Interviewer: The target is a LuxR family transcriptional regulator from Variovorax: MSAAQRVASGAQRDVGRPVHGGDAIDLLESLTPAERTVARLAVDGLSYKEIARRLNRSFSTVDHQLRSARSKLGVSSTARLVNLMSGTRAH

The starting binder is a nanobody: QLQLVESGGGLVQAGGSMRLSCAASRNIIRFAMGWHRQAPGKQRELVAKIIVAGTNYADSVKGRFTISRDNTKNTVYLQMNSLKVEDTAVYYCAAVSYRTYENYWGQGTQVTVSS

A model of the two together, with the target as the first chain:
Amino acid sequence: MSAAQRVASGAQRDVGRPVHGGDAIDLLESLTPAERTVARLAVDGLSYKEIARRLNRSFSTVDHQLRSARSKLGVSSTARLVNLMSGTRAH
Amino acid sequence: QLQLVESGGGLVQAGGSMRLSCAASRNIIRFAMGWHRQAPGKQRELVAKIIVAGTNYADSVKGRFTISRDNTKNTVYLQMNSLKVEDTAVYYCAAVSYRTYENYWGQGTQVTVSS
Repeated sequence: MSAAQRVASGAQRDVGRPVHGGDAIDLLESLTPAERTVARLAVDGLSYKEIARRLNRSFSTVDHQLRSARSKLGVSSTARLVNLMSGTRAH
Repeated sequence: QLQLVESGGGLVQAGGSMRLSCAASRNIIRFAMGWHRQAPGKQRELVAKIIVAGTNYADSVKGRFTISRDNTKNTVYLQMNSLKVEDTAVYYCAAVSYRTYENYWGQGTQVTVSS
């Protein structure tokens, strides 16, 4: 199994499909490490500009990465993405 | 940890209807939910999913199956109408956390459609 297949740490692994090789579960597309990083910083409250500075990336790159993350999660706004990925019950 | 327990499976005649339930051990608001099935000798396949953007169905079940969720009861349903012998399979409830991408599977419930 590749490292990407182990990204879902903490998953219940004692029964069913604990490993994500050619993933038989098509509920959500996986975020790349870069997408997960920018999404997490957005969840932490950083603006696009602050994320770009923190990661030494262009604003354009951060914007593209957040757009990709929104598409994979099936949401149309960064506020919705933040809500879904948050540990809070903001919505 | 999220535990998923399917129920409602059994034997049904072709053309009949059946409703599957998936009870979750906790709140499912921030989970994408779905049903998969595995027929003997076949690979497990997605049947239906319900995510924030909406619902999606395998072509083989469109118009016959309906997925729904009741977040107040932490339960997901699969209403199966106009059942065919080809729908015979073990049906599994699945969940993916939007926050962590952790995946969870139930133990499955057998659906057998007789002609």

Numbering runs sequentially along each chain, not by an antibody scheme. Where does the nanobody sit?

Designer: It covers a largely hydrophobic patch of the target, made of helical I25 and L27, loop residues L28 to L31, and L73, L84 and M85 further along the chain. Its CDR3 loop supplies much of the contact, helped by CDR1, CDR2 and the framework. All structures and binding effects here are model predictions, and experiments might show something different.

Interviewer: Take that as the working design. True or false: I51F+Y101L would cost it some binding.

Designer: True, binding is predicted to drop. In CDR3, Y101 lies against target L28, S30, L31 and L73 and hydrogen-bonds to the backbone of E29, while I51 in CDR2 only grazes target L27. The variant has no reliable pose. Leucine may cover that patch less well than tyrosine, but either mutation could be responsible.

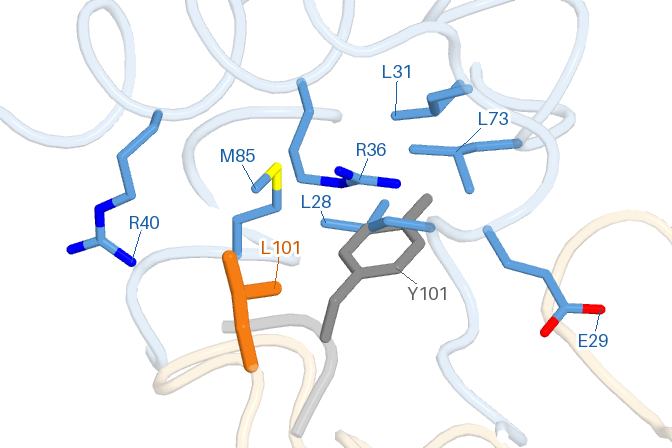
Y101L is shown near target L28, E29, L31 and L73, with the old side chain gray, the new one orange and target residues blue. Dashes in these pictures mark polar contacts in a single prediction; some don't hold up in repeat predictions, and the text doesn't count them.

Interviewer: How does A32W+Y101F bind compared with the working design?

Designer: Far more weakly, by prediction, and its placement is uncertain. Phenylalanine keeps the ring of binder Y101, losing only the hydroxyl. Tryptophan adds great bulk where A32 of CDR1 meets target L28, so crowding is plausible, though the two effects can't be separated.

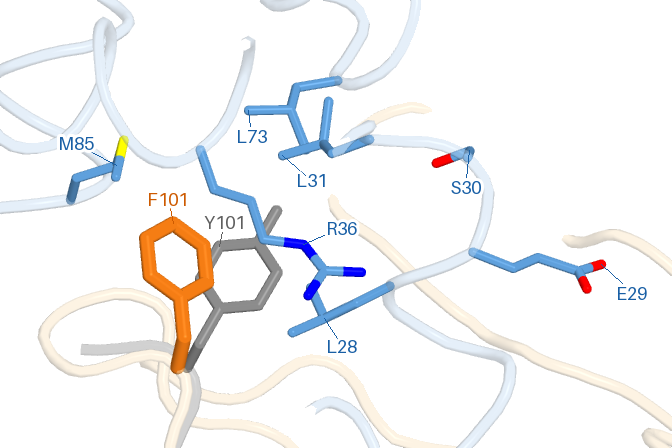
Y101F is shown with target L28, E29, S30, L31 and L73.

Interviewer: What happens to binding with A95Y?

Designer: It likely falls sharply. A95 in CDR3 just brushes target I25 and L27, and the variant can't be placed with confidence. I infer that there is little room for a ring here, either against the target or within the nanobody.

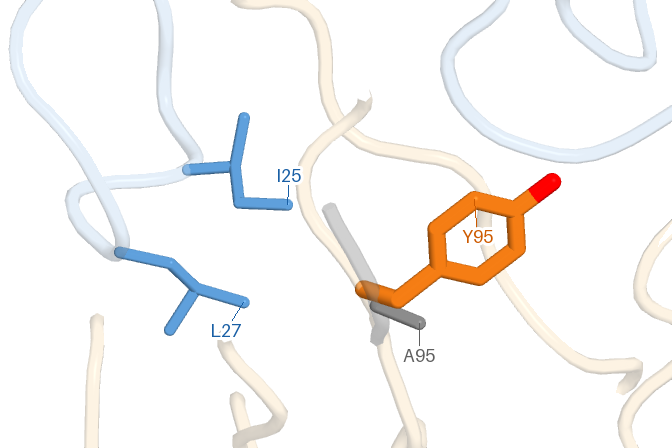
A95Y is laid onto the earlier design's pose, beside target I25 and L27.

Interviewer: True or false: K49H+Y101I would weaken binding.

Designer: True, a large loss is predicted, with no dependable pose. K49 in CDR2 hydrogen-bonds to the backbone of target D26 and rests against L27. Histidine may be too short for that bond, and isoleucine lacks the flat face of binder Y101. Either could matter.

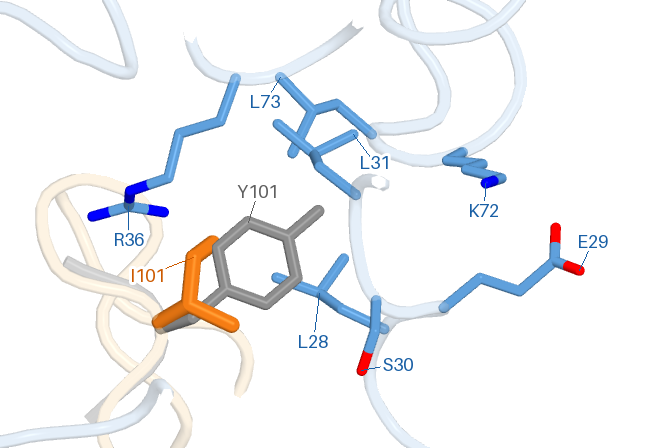
Y101I is overlaid on the earlier pose, near target L28, S30, L31 and L73.

Interviewer: Describe how R30N+Y101G binds relative to the working design.

Designer: It is predicted to bind more weakly. R30 in CDR1 hydrogen-bonds to the backbone of target N83, which the shorter asparagine may not reach, and glycine removes the whole side chain of binder Y101. The new contacts are unresolved, so they can't explain why this loses less than some pairs with gentler changes at 101.

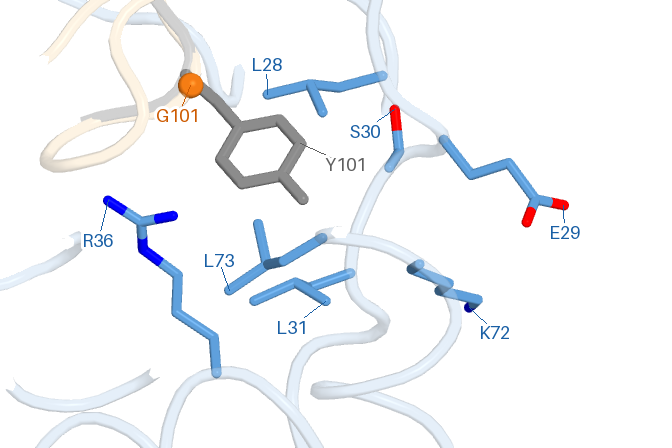
Y101G is superimposed on the earlier pose, with target L28, E29, L31 and L73.

Interviewer: What does V96T do to binding?

Designer: It likely lowers it. V96 in CDR3 nestles among target I25, L27 and L28. Threonine has nearly the same shape but swaps a methyl for a hydroxyl. No trustworthy pose emerges, but a polar group probably suits these greasy neighbours poorly.

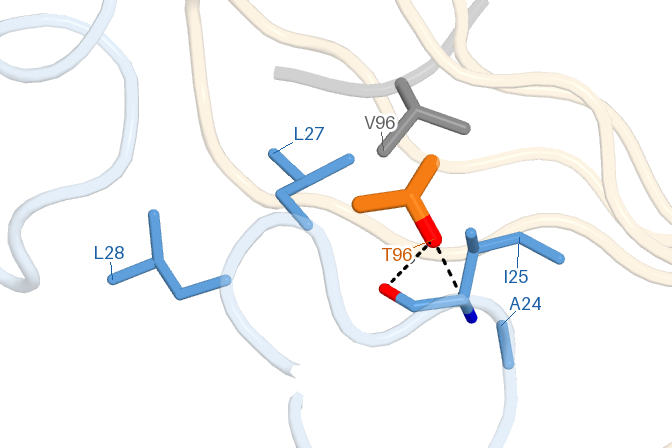
V96T appears with target A24, I25, L27 and L28.

Interviewer: True or false: N103S would cost the nanobody some binding.

Designer: False; it is predicted to gain a great deal. N103 in CDR3 presses against target I25, whereas serine only skims it, and the nanobody shifts position. The smaller side chain may let the surrounding surface settle better, since the local contact alone doesn't explain the gain. This becomes the working design.

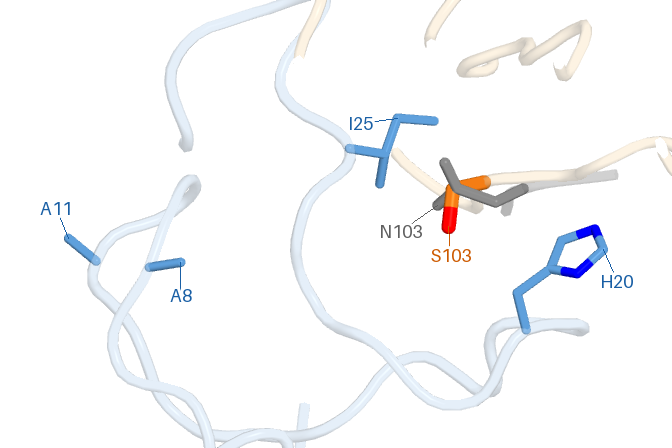
N103S is shown with target A8, A11, H20 and I25.

Interviewer: How does adding Y98E compare with that working design?

Designer: Its computed binding is far weaker. Y98 in CDR3 lies against target L28, L73 and L84, and the glutamate variant has no credible placement. Replacing an aromatic ring with a charge among leucines probably sacrifices packing and adds the cost of stripping water from that charge.

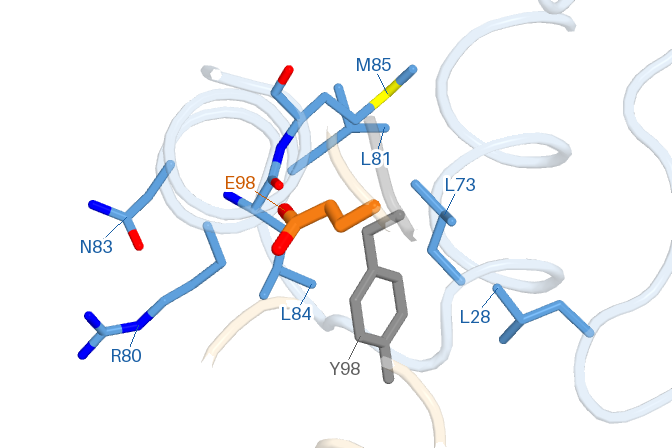
Y98E is laid onto the earlier pose, among target L28, L73 and L84.

Interviewer: What happens to binding in A94W+T100Q?

Designer: It likely goes down steeply. Both CDR3 residues make only glancing contact in the working design, A94 with target L27 and T100 with target R36. The variant's arrangement is uncertain. Tryptophan may not fit where alanine does, but glutamine could contribute too.

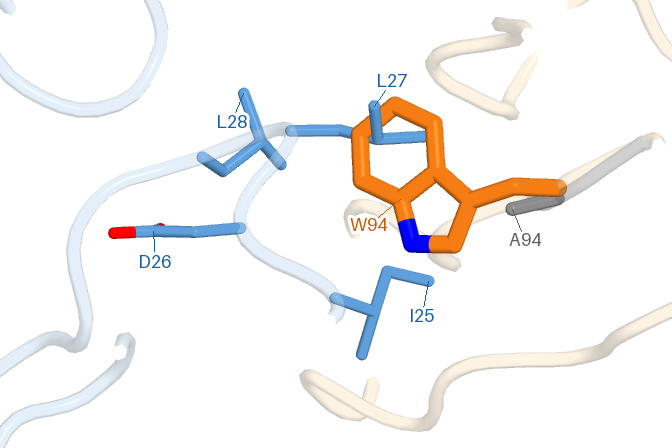
A94W is overlaid on the earlier pose, beside target I25, D26, L27 and L28.

Interviewer: True or false: F31Y+V52A would give up some binding.

Designer: False; predicted binding improves. Position 31 in CDR1 has no lasting target contact with either ring. In CDR2, V52 leans on target L84, while alanine lightly touches L73, G74, V75 and L84. Binder A53 also gains a backbone-to-backbone hydrogen bond with target G74. The smaller residue may let CDR2 come closer, though neither mutation can take the credit alone. Both join N103S in the working design.

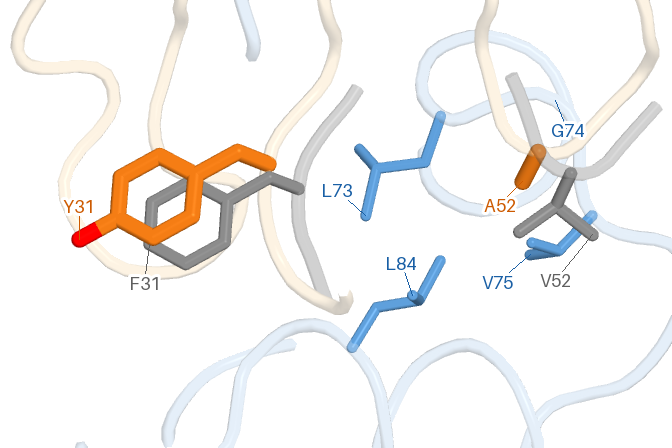
V52A and F31Y are shown with target L73, G74, V75 and L84.

Interviewer: Describe how A95M+V96I binds compared with this working design.

Designer: Much more weakly, in the prediction. Methionine, like alanine, only brushes target A24 and L27. Binder V96 contacts target A24, L27 and L28, but isoleucine loses A24. The pose moves, and framework H36 gains a hydrogen bond to target D26 and contact with D26 and L27. Added bulk may displace CDR3 at a cost those new contacts don't repay.

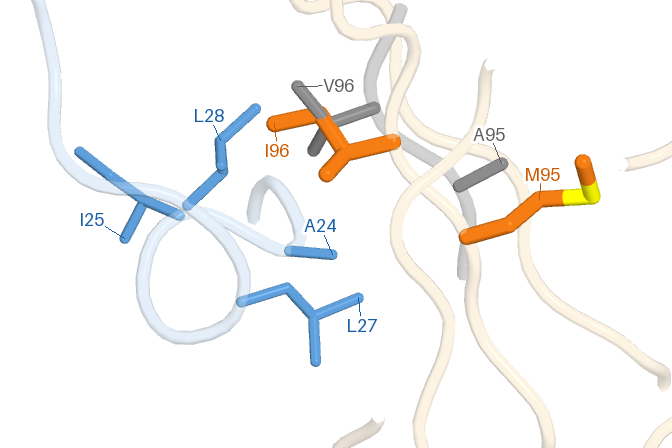
V96I and A95M appear beside target A24, I25, L27 and L28.

Interviewer: Where does binding go with R99S+Y101G?

Designer: Likely far down. R99 in CDR3 lies along target M85 and G87, and binder Y101 spans target L28 through L31 as well as L73. The variant finds no convincing pose. Shortening both side chains presumably removes much of the loop's contact surface.

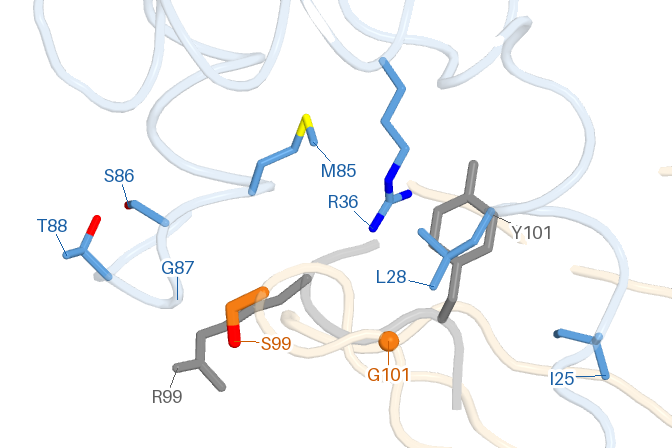
R99S and Y101G are shown with target L28, M85, S86 and G87.

Interviewer: True or false: V96F would reduce binding.

Designer: True, the predicted loss is large. Valine fits against target A24, L27 and L28, while the phenylalanine variant can't be reliably positioned. Taken with threonine and the paired isoleucine change, this suggests that the spot needs a side chain both nonpolar and compact.

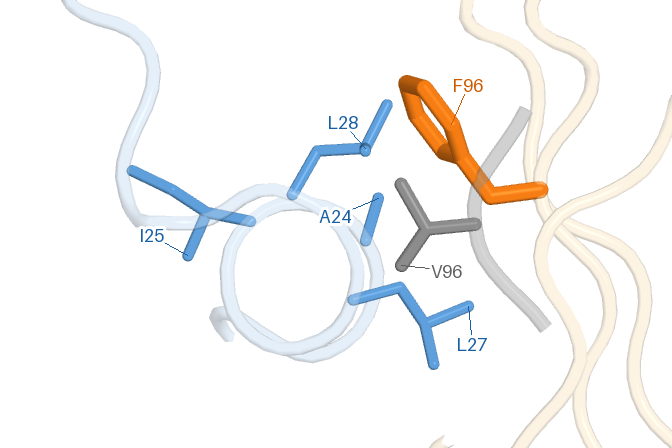
V96F is drawn among target A24, I25, L27 and L28.

Interviewer: How does A32G compare with the working design?

Designer: It is expected to bind far more weakly. The alanine rests on target L28, whereas glycine merely grazes L27. The nanobody shifts, and its R30 picks up contact with target S86. That methyl may fill a small gap or steady CDR1, and the earlier tryptophan pair is consistent with a narrow size tolerance.

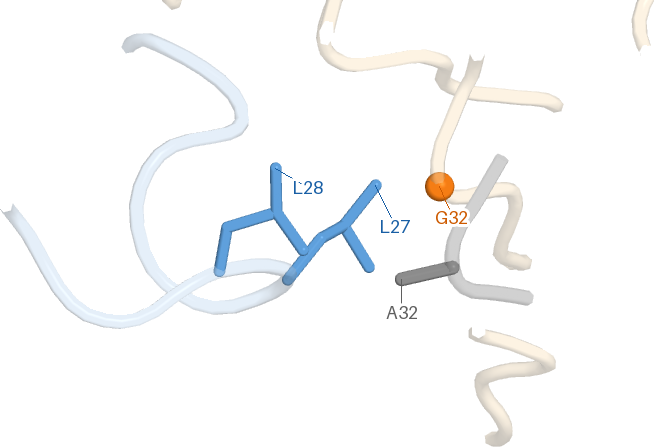
A32G appears next to target L27 and L28.

Interviewer: What happens to binding with Y98F+R99S?

Designer: It likely drops a long way. Phenylalanine keeps the contacts with target L28, L73 and L84. Serine keeps target M85 and trades G87 for T88, with a hydrogen bond. As the pose changes, binder H36 hydrogen-bonds to target D26, and binder S103 to the backbone of target A24. However, binder A53 loses its packing against target G74, and binder Y101 against target E29 and L31. The lost packing may outweigh the extra hydrogen bonds.

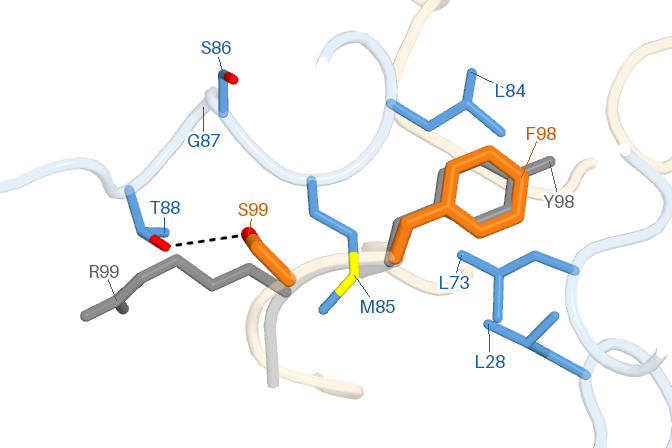
R99S and Y98F are shown with target L28, L73, L84, M85 and T88.

Interviewer: True or false: Y104T would cost some binding.

Designer: True, modelled binding declines. Y104 in CDR3 sits against target P18, while threonine keeps no stable contact and the pose moves. Aromatic rings pair well with proline, and threonine is probably too short to substitute.

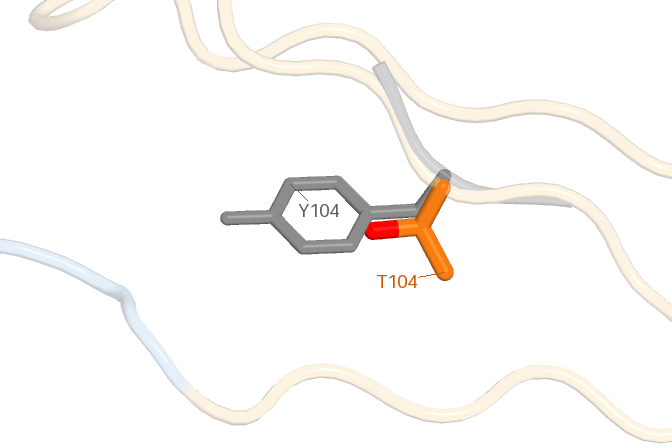
Y104T is shown with the old binder laid onto the new pose and no target residue close enough to draw.

Interviewer: Describe how K49M binds relative to the working design.

Designer: Far more weakly, according to the prediction, and with no settled pose. Methionine could in principle keep lysine's nonpolar contact with target L27, but it cannot donate the hydrogen bond to the backbone of target D26. That points to lysine's charged tip and reach, as the histidine pair also suggests.

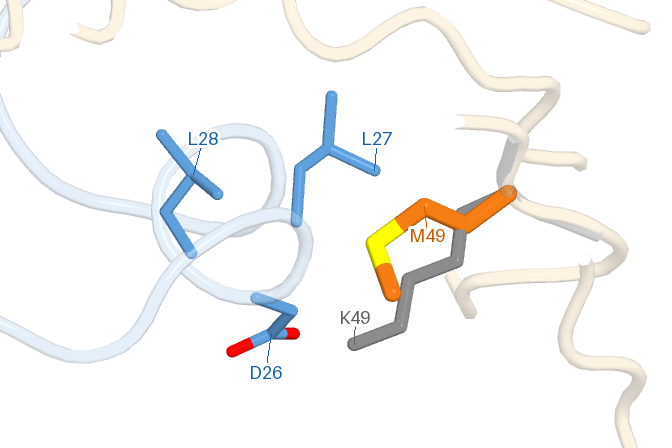
K49M is superimposed on the earlier pose, by target D26, L27 and L28.

Interviewer: What becomes of binding with A94I+Y98M?

Designer: It likely falls heavily. Isoleucine adds branched bulk where binder A94 skims target L27, and methionine replaces the ring that meets target L28, L73 and L84. The new geometry is uncertain and neither change is isolated, but hydrophobic character alone seems insufficient.

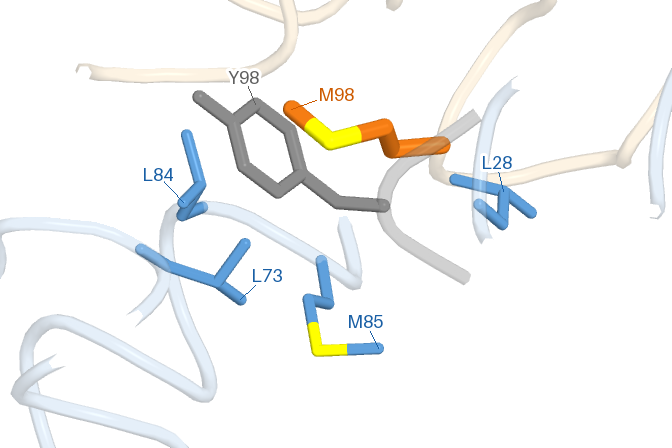
Y98M is drawn with target L28, L73, L84 and M85.

Interviewer: True or false: R99T would loosen binding.

Designer: True, and the predicted loss is large. Arginine's packing along target M85 and G87 gives way to a hydrogen bond from threonine to the M85 backbone. The nanobody repositions, and its H36 gains a hydrogen bond to target D26 and contact with D26 and L27. As in the serine pairs, a short polar residue seems unable to replace arginine's long side chain.

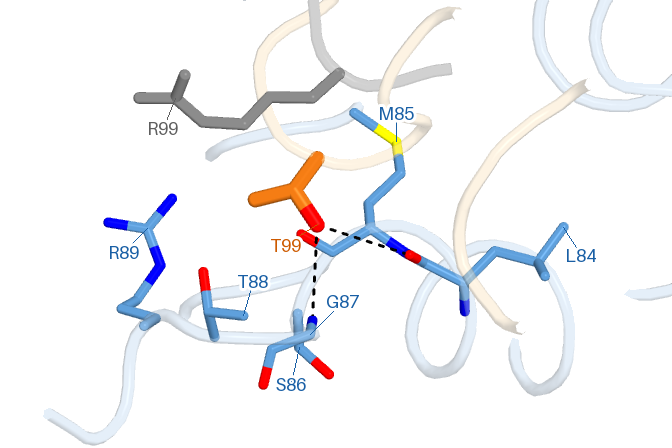
R99T appears with target M85, S86, G87 and T88.

Interviewer: Which design comes out best overall?

Designer: The one carrying F31Y+V52A+N103S: QLQLVESGGGLVQAGGSMRLSCAASRNIIRYAMGWHRQAPGKQRELVAKIIAAGTNYADSVKGRFTISRDNTKNTVYLQMNSLKVEDTAVYYCAAVSYRTYESYWGQGTQVTVSS

It is predicted to bind far better than the start, though its modelled interface is only moderately certain.

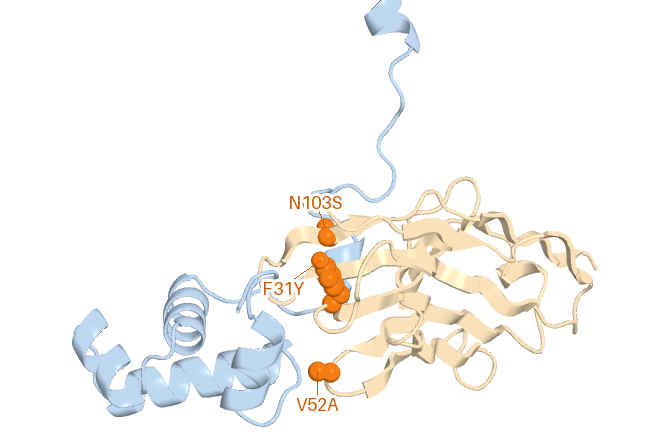
The whole final complex is shown with the target pale blue, the binder pale orange and the side chains of F31Y, V52A and N103S as orange spheres.

Interviewer: What does this target want from a binder?

Designer: The predictions favor close coverage of its leucine-rich patch. On the binder, that means a compact, nonpolar V96, the methyl of A32, and aromatic Y98 and Y101, all meeting target L28, although the case for Y101 rests on paired mutations. Around them, the predictions favor K49 reaching the target's D26 backbone, a long R99 along target M85 and G87, and aromatic Y104 on target P18.

They also favor serine at binder position 103, whose backbone hydrogen-bonds to target V19 in the best design, and alanine at 52 together with tyrosine at 31. They disfavor a charge at binder 98, a polar or bulky residue at 96, glycine at 32, short side chains at 99, and bulk at 95 and probably at 32 and 94. An extra hydrogen bond is no sign of better predicted binding when it comes with lost packing.